Engineer: The target is a bacterial DUF2442 domain-containing protein, possibly just one domain of it: MKFHKVKDVSALSNLRLNIQFTNGTTKIYDVAPLMQRFSVFKILGDEALFRDVKVEQGGYGIVWNDDLDLSCDEL

The starting nanobody, numbered sequentially, is: DVQLQESGGGLVQAGGSLRLSCAASGSISNFYRLGWWRQAPGKEREFVARIFNKSIITLADSVKGRFTISIDSAENTLALQMNRLKPEDTAVYYCFAQDDRKYWGQGTQVTVSS

The predicted pose of the binder on its target:
């Protein structure tokens, strides 16, 4: 299994995230398709919540709140 | 309220195969995470396989190369194809689905004899 833990995450405009992985690579992740497909992600239309994204303890993913996260293997 | 029901478990000799199915009362396409977990006697429930966003598949290291997870849209089921089964695969297998809530099936027993 080849996935890397998350080192850092920051919010960009237009529902995008800049994700830095522990192996030194970065990725721009677009959240908008998830919001259109799954209702649970539509709360990220609140810019304050979207921008409050954090790296999950241990780097296993990113988290917005107790009910909404993405794992490193899902990014 | 969504209900999940597993089927396809049973007794099989080591090296054999089984295919598990999980039927959902609602559309399985509404869940952004679908997967399988298992629990052997005296152990904690452990991750087996997951599909995220109907496309990204994650398998536990212990089953990689032997198990395949898939969605059957026509049957509205989640499936787990288990090949080259080992005695350590013996467990109750639980279907898992997640939207804003987490849903678990009742489990199906898989027993692999040596």
């Amino acid at each position: 299994m080849k996935f890397h833990k998350v080192k850092d995450v920051s919010a960009l405009s237009n529902l995008r995230l800049n994700i830095q992985f522990t192996n030194g690579t970065t990725k721009i992740y677009d959240v908008a398709p998830l919001m259109q497909r799954f209702s649970v992600f539509k709360i990220l239309g609140d810019e304050a919540l979207f921008r409050d994204v954090k790296v999950e303890q241990g780097g296993y993913g990113i988290v917005w709140n107790d009910d909404l996260d993405l794992s490193c293997d899902e990014l | 309220d969504v209900q999940l029901q597993e089927s396809g478990g049973g007794l099989v000799q080591a090296g054999g195969s089984l295919r598990l199915s999980c039927a959902a009362s609602g559309s399985i396409s509404n869940f952004y995470r679908l997967g399988w977990w298992r629990q052997a006697p005296g152990k904690e429930r452990e991750f087996v396989a997951r599909i995220f966003n109907k496309s990204i598949i994650t398998l536990a290291d212990s089953v990689k190369g032997r198990f395949t997870i898939s969605i059957d849209s026509a049957e509205n089921t989640l499936a787990l194809q288990m090949n080259r089964l080992k005695p350590e695969d013996t467990a109750v297998y639980y279907c898992f689905a997640q939207d804003d809530r987490k849903y678990w099936g009742q489990g199906t027993q898989v027993t692999v004899s040596s």

All structures and changes in binding here are predicted, not measured.

For the first trial, summarise the binding consequence of R50K.

Analyst: Enhanced binding is predicted. In the binder's CDR2, R50 forms salt bridges with the target's D73 and E74. Lysine keeps these and also rests against E74, so its slimmer tip may fit this acidic helix better. The R50K variant becomes the reference, the design to beat.

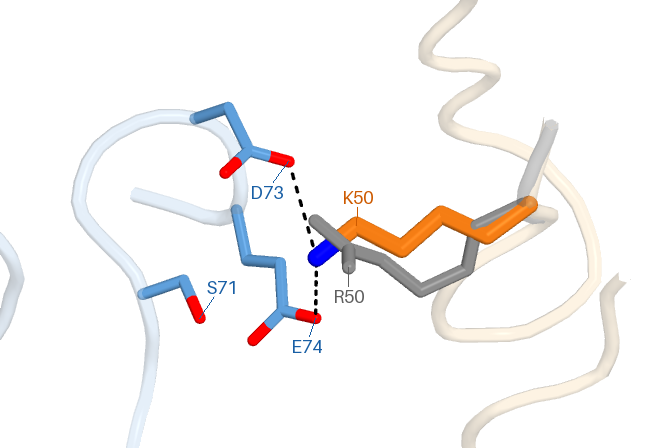
R50K with target residues S71, D73 and E74, showing the old side chain in gray, the new in orange and the target's residues in blue. Dashes in these pictures mark polar contacts in a single prediction; some don't hold up in repeat predictions, and the text doesn't count them.

Engineer: Is this binder improved by R33H+F52K?

Analyst: It appears not; predicted binding worsens sharply, and no reliable binding arrangement emerges. In the reference, CDR1's R33 pairs with the target's D69 and E74 and hydrogen-bonds to the D69 backbone, while CDR2's F52 lies against target L34, L70 and E74. Histidine is shorter and mostly uncharged, and lysine brings a charge next to leucines. Either could be responsible, and neither is kept.

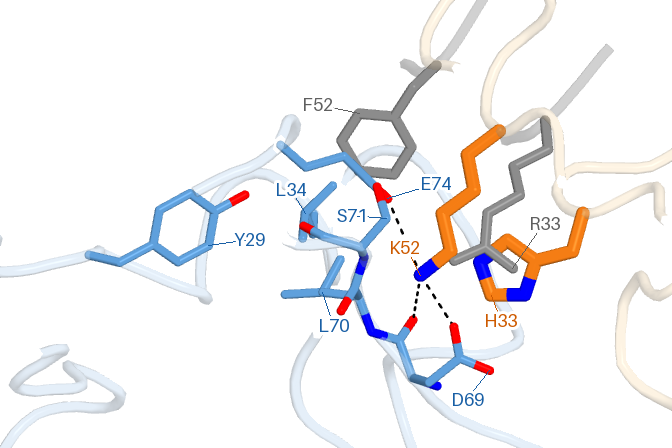
R33H+F52K with target residues Y29, L34, D69, L70, S71 and E74.

Engineer: Is N30H+D100G expected to increase affinity for the target?

Analyst: Yes, an increase is expected. CDR1 position 30 only grazes the target's F38 with either residue. In CDR3, D100 sits against target V40, whereas glycine just brushes V40 and D67. Elsewhere, binder Y32 gains a hydrogen bond to the target's D67 backbone, and binder R33 stops leaning on E74. Removing an acid near D67 may help, though this trial cannot separate the mutations. Both enter the reference.

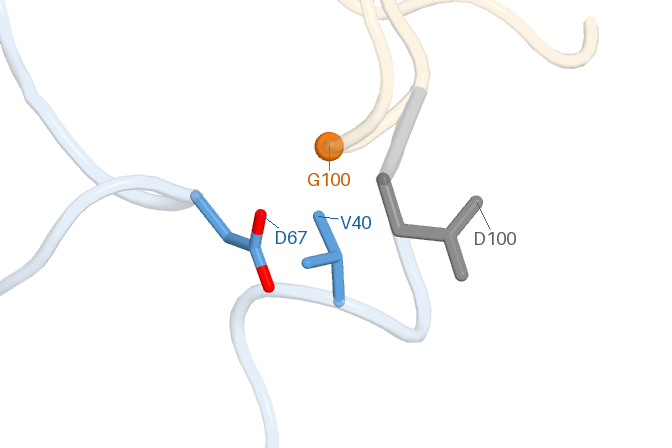
D100G with target residues V40 and D67.

Engineer: What is the binding consequence of Y32W?

Analyst: Essentially unaltered binding is predicted. Y32, in CDR1, lies against the target's hydrophobic F38, V40 and F41. Tryptophan retains F38 and F41 and reaches D69, but gives up V40 and the hydrogen bond to the D67 backbone. Another large aromatic seems a fair substitute here, but the reference keeps Y32.

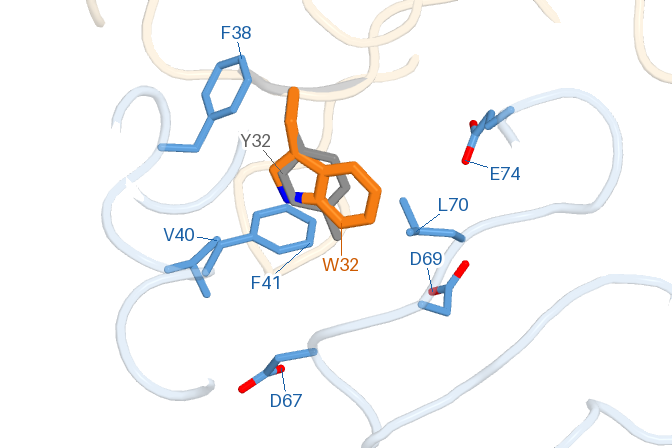
Y32W with target residues F38, V40, F41, D67, D69, L70 and E74.

Engineer: Is the binder improved by the reversion K50R?

Analyst: It appears not; modelled binding worsens. In the current reference, K50 hydrogen-bonds to the target's S71 and rests against E74, besides its salt bridges to D73 and E74. Arginine keeps only the salt bridges, and although binder R33 settles against E74 again, that does not compensate. Shape seems to matter as well as charge, and K50 stays.

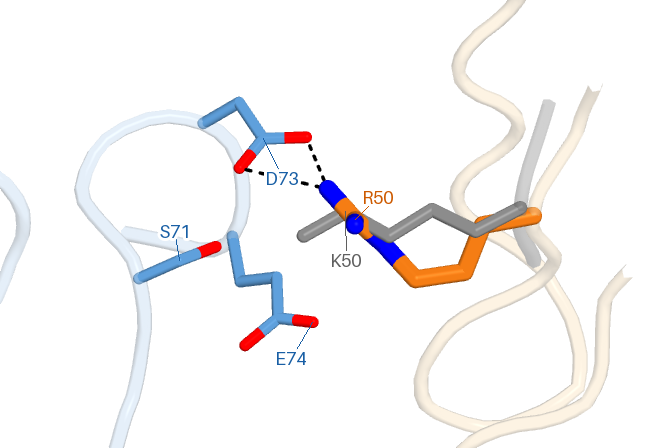
K50R with target residues S71, D73 and E74.

Engineer: Is F31W expected to raise affinity?

Analyst: No; a decrease is expected. Either side chain at this CDR1 position makes only glancing contact with the target's F38, so the contacts do not explain the loss. The reference retains F31.

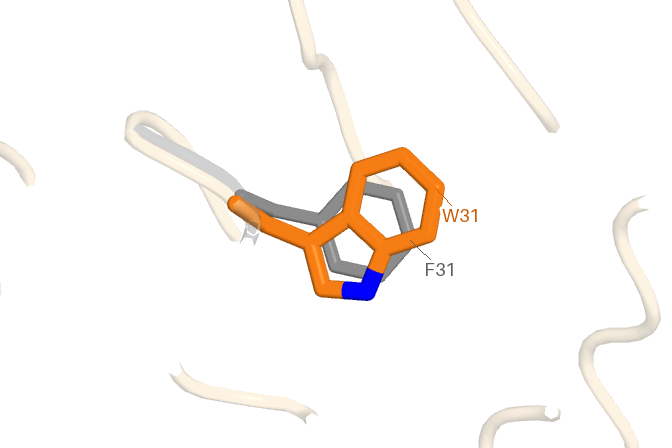
F31W, with no target residue close enough to be drawn.

Engineer: Summarise the effect of T58I on binding.

Analyst: Little change is predicted. T58, in CDR2, sits against the target's D73 and hydrogen-bonds to it. Isoleucine has no hydroxyl to make that bond, but it contacts both D73 and E74. The broader contact may offset the lost bond, and the reference keeps T58.

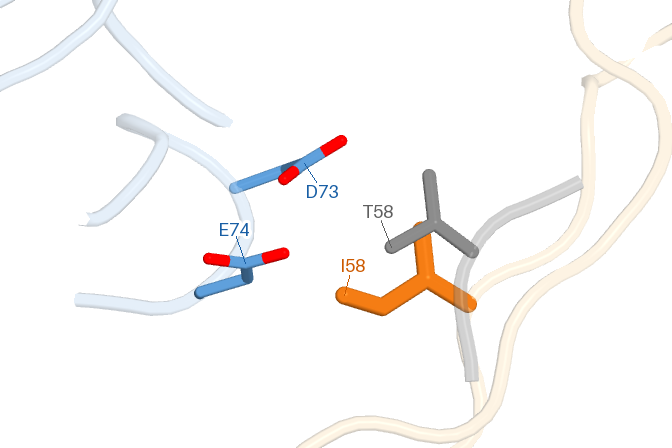
T58I with target residues D73 and E74.

Engineer: Does I56E improve the binder?

Analyst: It appears not; predicted binding hardly moves. I56, in CDR2, only skims the target's D73 and E74. Glutamate skims E74 alone, and binder T58 loses its snug fit against D73. An acid beside acids might be expected to repel, but this position is probably too peripheral for that to matter. I56 stays.

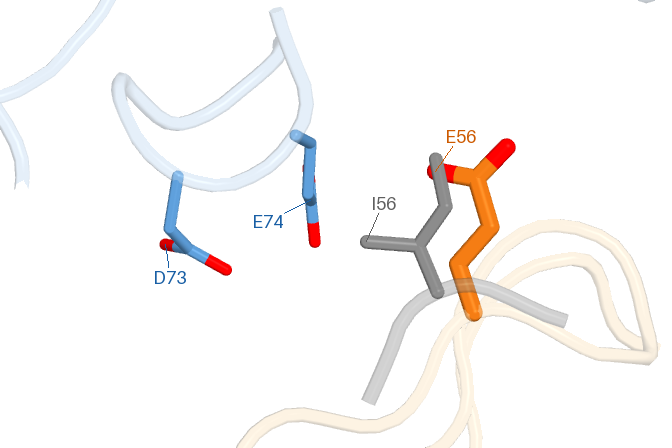
I56E with target residues D73 and E74.

Engineer: Is Y32H expected to increase affinity?

Analyst: No; a large decrease is expected, and the complex can no longer be modelled with confidence. Tyrosine covers the target's F38, V40 and F41 and bonds to the D67 backbone. Histidine is aromatic too, but its smaller, more polar ring is probably a poor match for that greasy patch. The mutation is dropped.

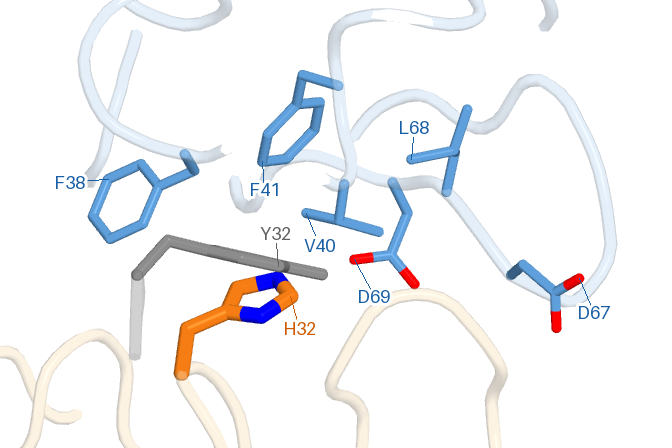
Y32H with target residues F38, V40, F41, D67, L68 and D69.

Engineer: What does Y32L do to binding?

Analyst: Greatly reduced binding is predicted, with no dependable placement on the target. Leucine is hydrophobic, but it lacks the reach and flat face that tyrosine offers the target's F38, V40 and F41. Hydrophobicity alone therefore seems insufficient, and the reference is unchanged.

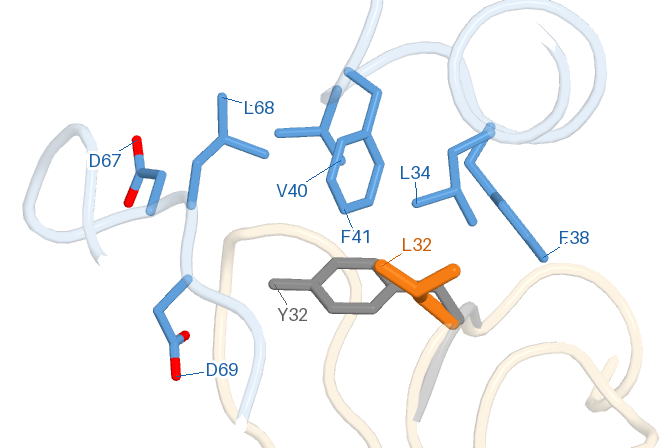
Y32L, laid onto the earlier design's pose, with target residues L34, F38, V40, F41, D67, L68 and D69.

Engineer: Is the binder improved by K50I?

Analyst: It appears not; computed binding weakens. Lysine's salt bridges to the target's D73 and E74 and its hydrogen bond to S71 give way to a faint touch on E74. Binder T58 also loses its hydrogen bond to D73. A short, nonpolar side chain presumably cannot satisfy this acidic site, so K50 remains.

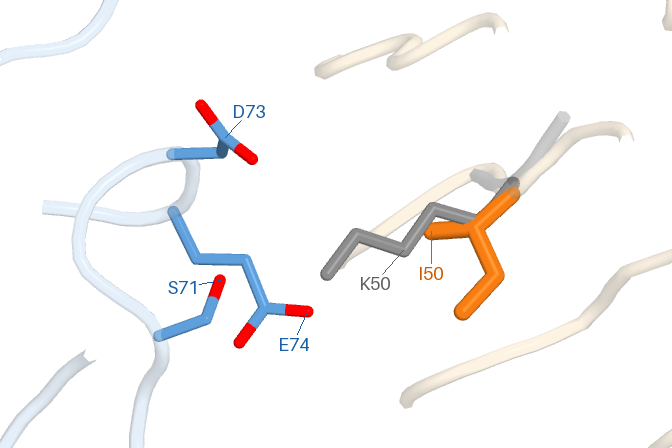
K50I with target residues S71, D73 and E74.

Engineer: Is Y32R+G100Y expected to increase affinity?

Analyst: No; a steep fall is expected, and no convincing complex emerges. Arginine replaces the ring lying on the target's F38, V40 and F41 with a charged chain. Tyrosine adds bulk where binder G100 just brushes target V40 and D67. The earlier losses at position 32 make Y32R a plausible cause, but G100Y is not examined alone. Neither is carried forward.

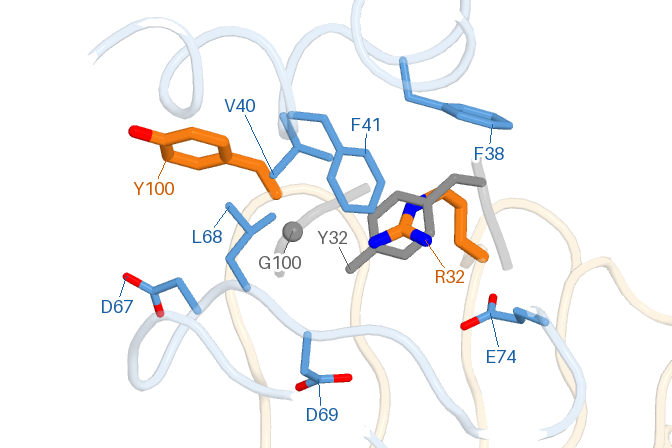
Y32R+G100Y with target residues F38, V40, F41, D67, L68, D69 and E74.

Engineer: Summarise the binding consequence of Y32F.

Analyst: Enhanced binding is predicted. Phenylalanine keeps the contacts with the target's F38, V40 and F41, and loses the hydrogen bond to the D67 backbone along with the hydroxyl. That suggests the ring is what matters. A hydroxyl must shed water to enter an interface, and here its bond may not repay that cost. Y32F joins the reference.

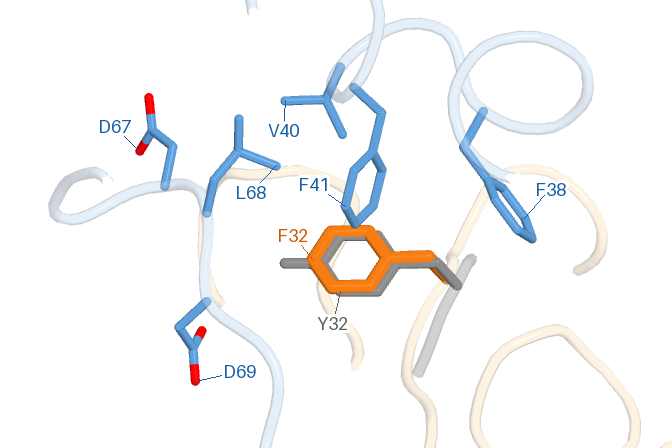
Y32F with target residues F38, V40, F41, D67, L68 and D69.

Engineer: Does R33N make this a better binder?

Analyst: It appears not; predicted binding drops heavily, leaving the binder's placement uncertain. R33 forms salt bridges with the target's D69 and E74 and hydrogen-bonds to the D69 backbone. Asparagine can donate hydrogen bonds, but it is neutral and probably too short to span these acids. R33 stays.

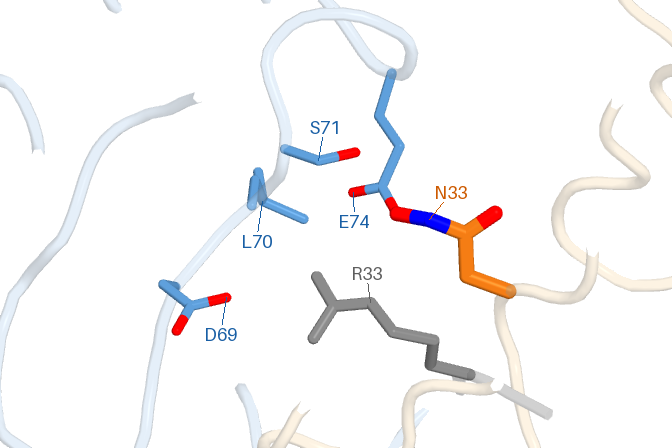
R33N with target residues D69, L70, S71 and E74.

Engineer: Is D99S expected to strengthen binding?

Analyst: No; no real change is expected. Aspartate and serine at this CDR3 position both lie at the fringe of the target's V40, so the charge seems to matter little here. The reference keeps D99.

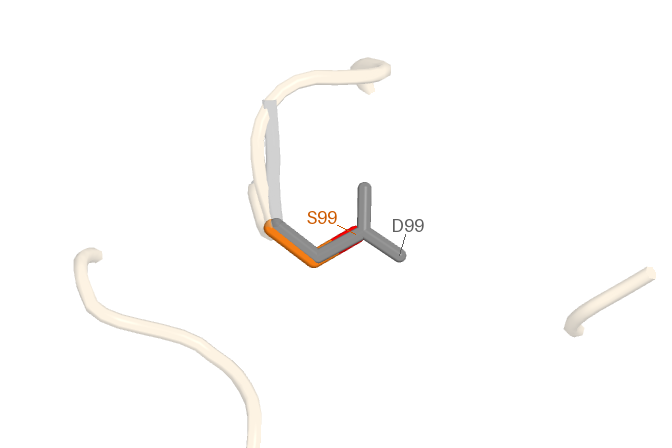
D99S, with no target residue close enough to be drawn.

Engineer: What is the consequence of the reversion G100D?

Analyst: Reduced binding is predicted. Glycine lightly touches the target's V40, D66 and D67, and aspartate lightly touches V40 and D67. Returning a negative charge to this acidic loop may cause repulsion, or glycine may let CDR3 settle more comfortably. This supports a role for D100G in the gain from N30H+D100G, while the contribution of N30H remains unknown. G100 stays.

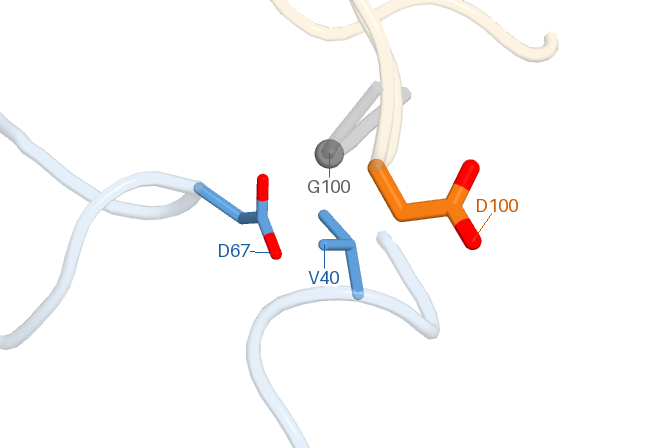
G100D with target residues V40 and D67.

Engineer: Is the binder improved by R33Y?

Analyst: It appears not; modelled binding is far worse, with no trustworthy arrangement of the complex. Tyrosine is long and can hydrogen-bond, but it cannot replace arginine's salt bridges to the target's D69 and E74. Together with R33N, this points to a need for positive charge as well as reach. The reference retains R33.

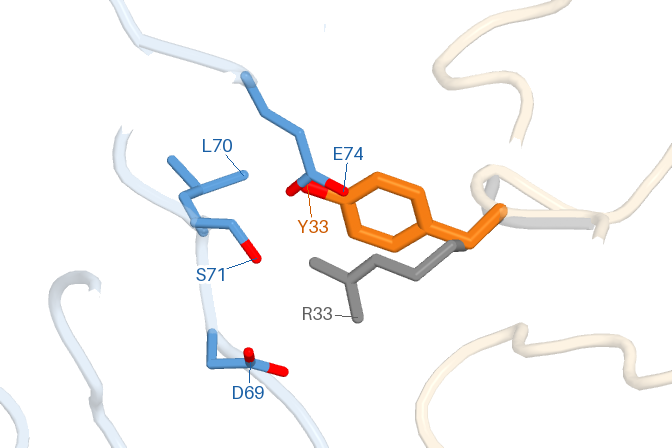
R33Y, laid onto the earlier design's pose, with target residues D69, L70, S71 and E74.

Engineer: Is N53G+D99S expected to increase affinity?

Analyst: No; it is expected to stay about the same. N53, in CDR2, rests against the target's L34 and F38 and hydrogen-bonds to R37 through both side chain and backbone. Glycine keeps only the backbone bond, while binder position 99 still just grazes target V40. Since D99S alone also changes little, the N53 side chain seems dispensable despite its contacts. Neither mutation is adopted.

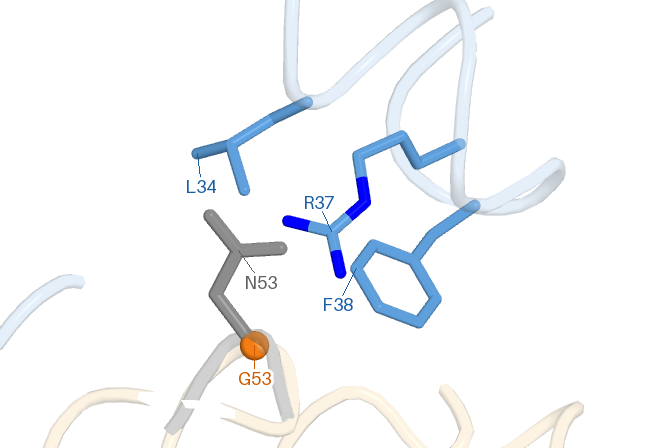
N53G with target residues L34, R37 and F38.

Engineer: Summarise the binding consequence of F32V.

Analyst: Severely reduced binding is predicted, and no credible complex forms in the model. Valine is probably too small to cover the target's F38, V40 and F41 as phenylalanine does, which agrees with the result for leucine. F32 stays.

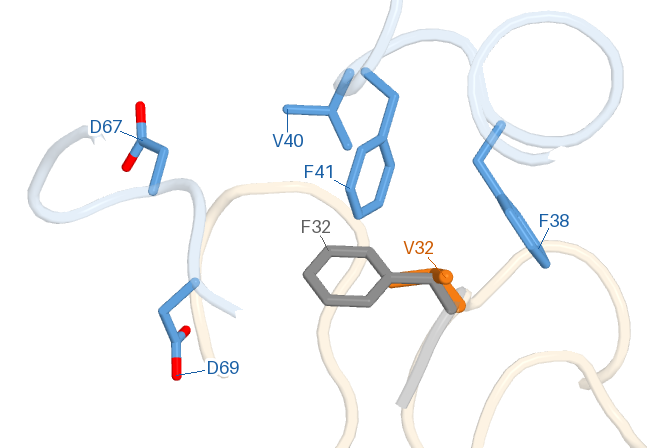
F32V, laid onto the earlier design's pose, with target residues F38, V40, F41, D67 and D69.

Engineer: Which design is best overall?

Analyst: The one carrying N30H+Y32F+R50K+D100G. It is predicted to bind far better than the starting nanobody, and its interface is modelled with confidence.

Its sequence is: DVQLQESGGGLVQAGGSLRLSCAASGSISHFFRLGWWRQAPGKEREFVAKIFNKSIITLADSVKGRFTISIDSAENTLALQMNRLKPEDTAVYYCFAQDGRKYWGQGTQVTVSS

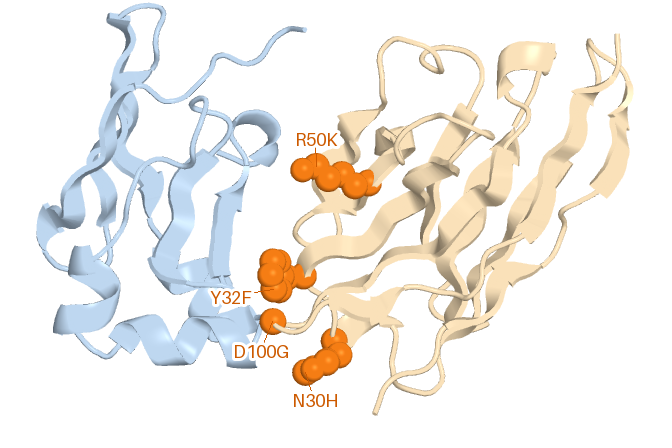
The whole final complex, with the target in pale blue, the binder in pale orange and the side chains that differ from the start as orange spheres.

Engineer: What does this target want from a binder?

Analyst: The predictions favor a large, hydrophobic aromatic ring at binder position 32, against the target's F38, V40 and F41. Phenylalanine does best, with tyrosine and tryptophan behind it. They also favor positive charges facing the target's acids: arginine at 33 for D69 and E74, and lysine at 50 for D73, E74 and nearby S71. At binder position 100, beside the target's D66 and D67, glycine is preferred to aspartate.

Binder F52 covers target L34, L70 and E74 and seems worth keeping, though it is never changed alone. Binder positions 53, 56, 58 and 99 tolerate the substitutions tried, without gaining from them.

The predictions argue against aliphatic or small polar side chains at 32, neutral replacements at 33 or 50, tryptophan at 31 and aspartate at 100. They favor a well-fitted ring and well-placed charges over simply adding hydrogen bonds.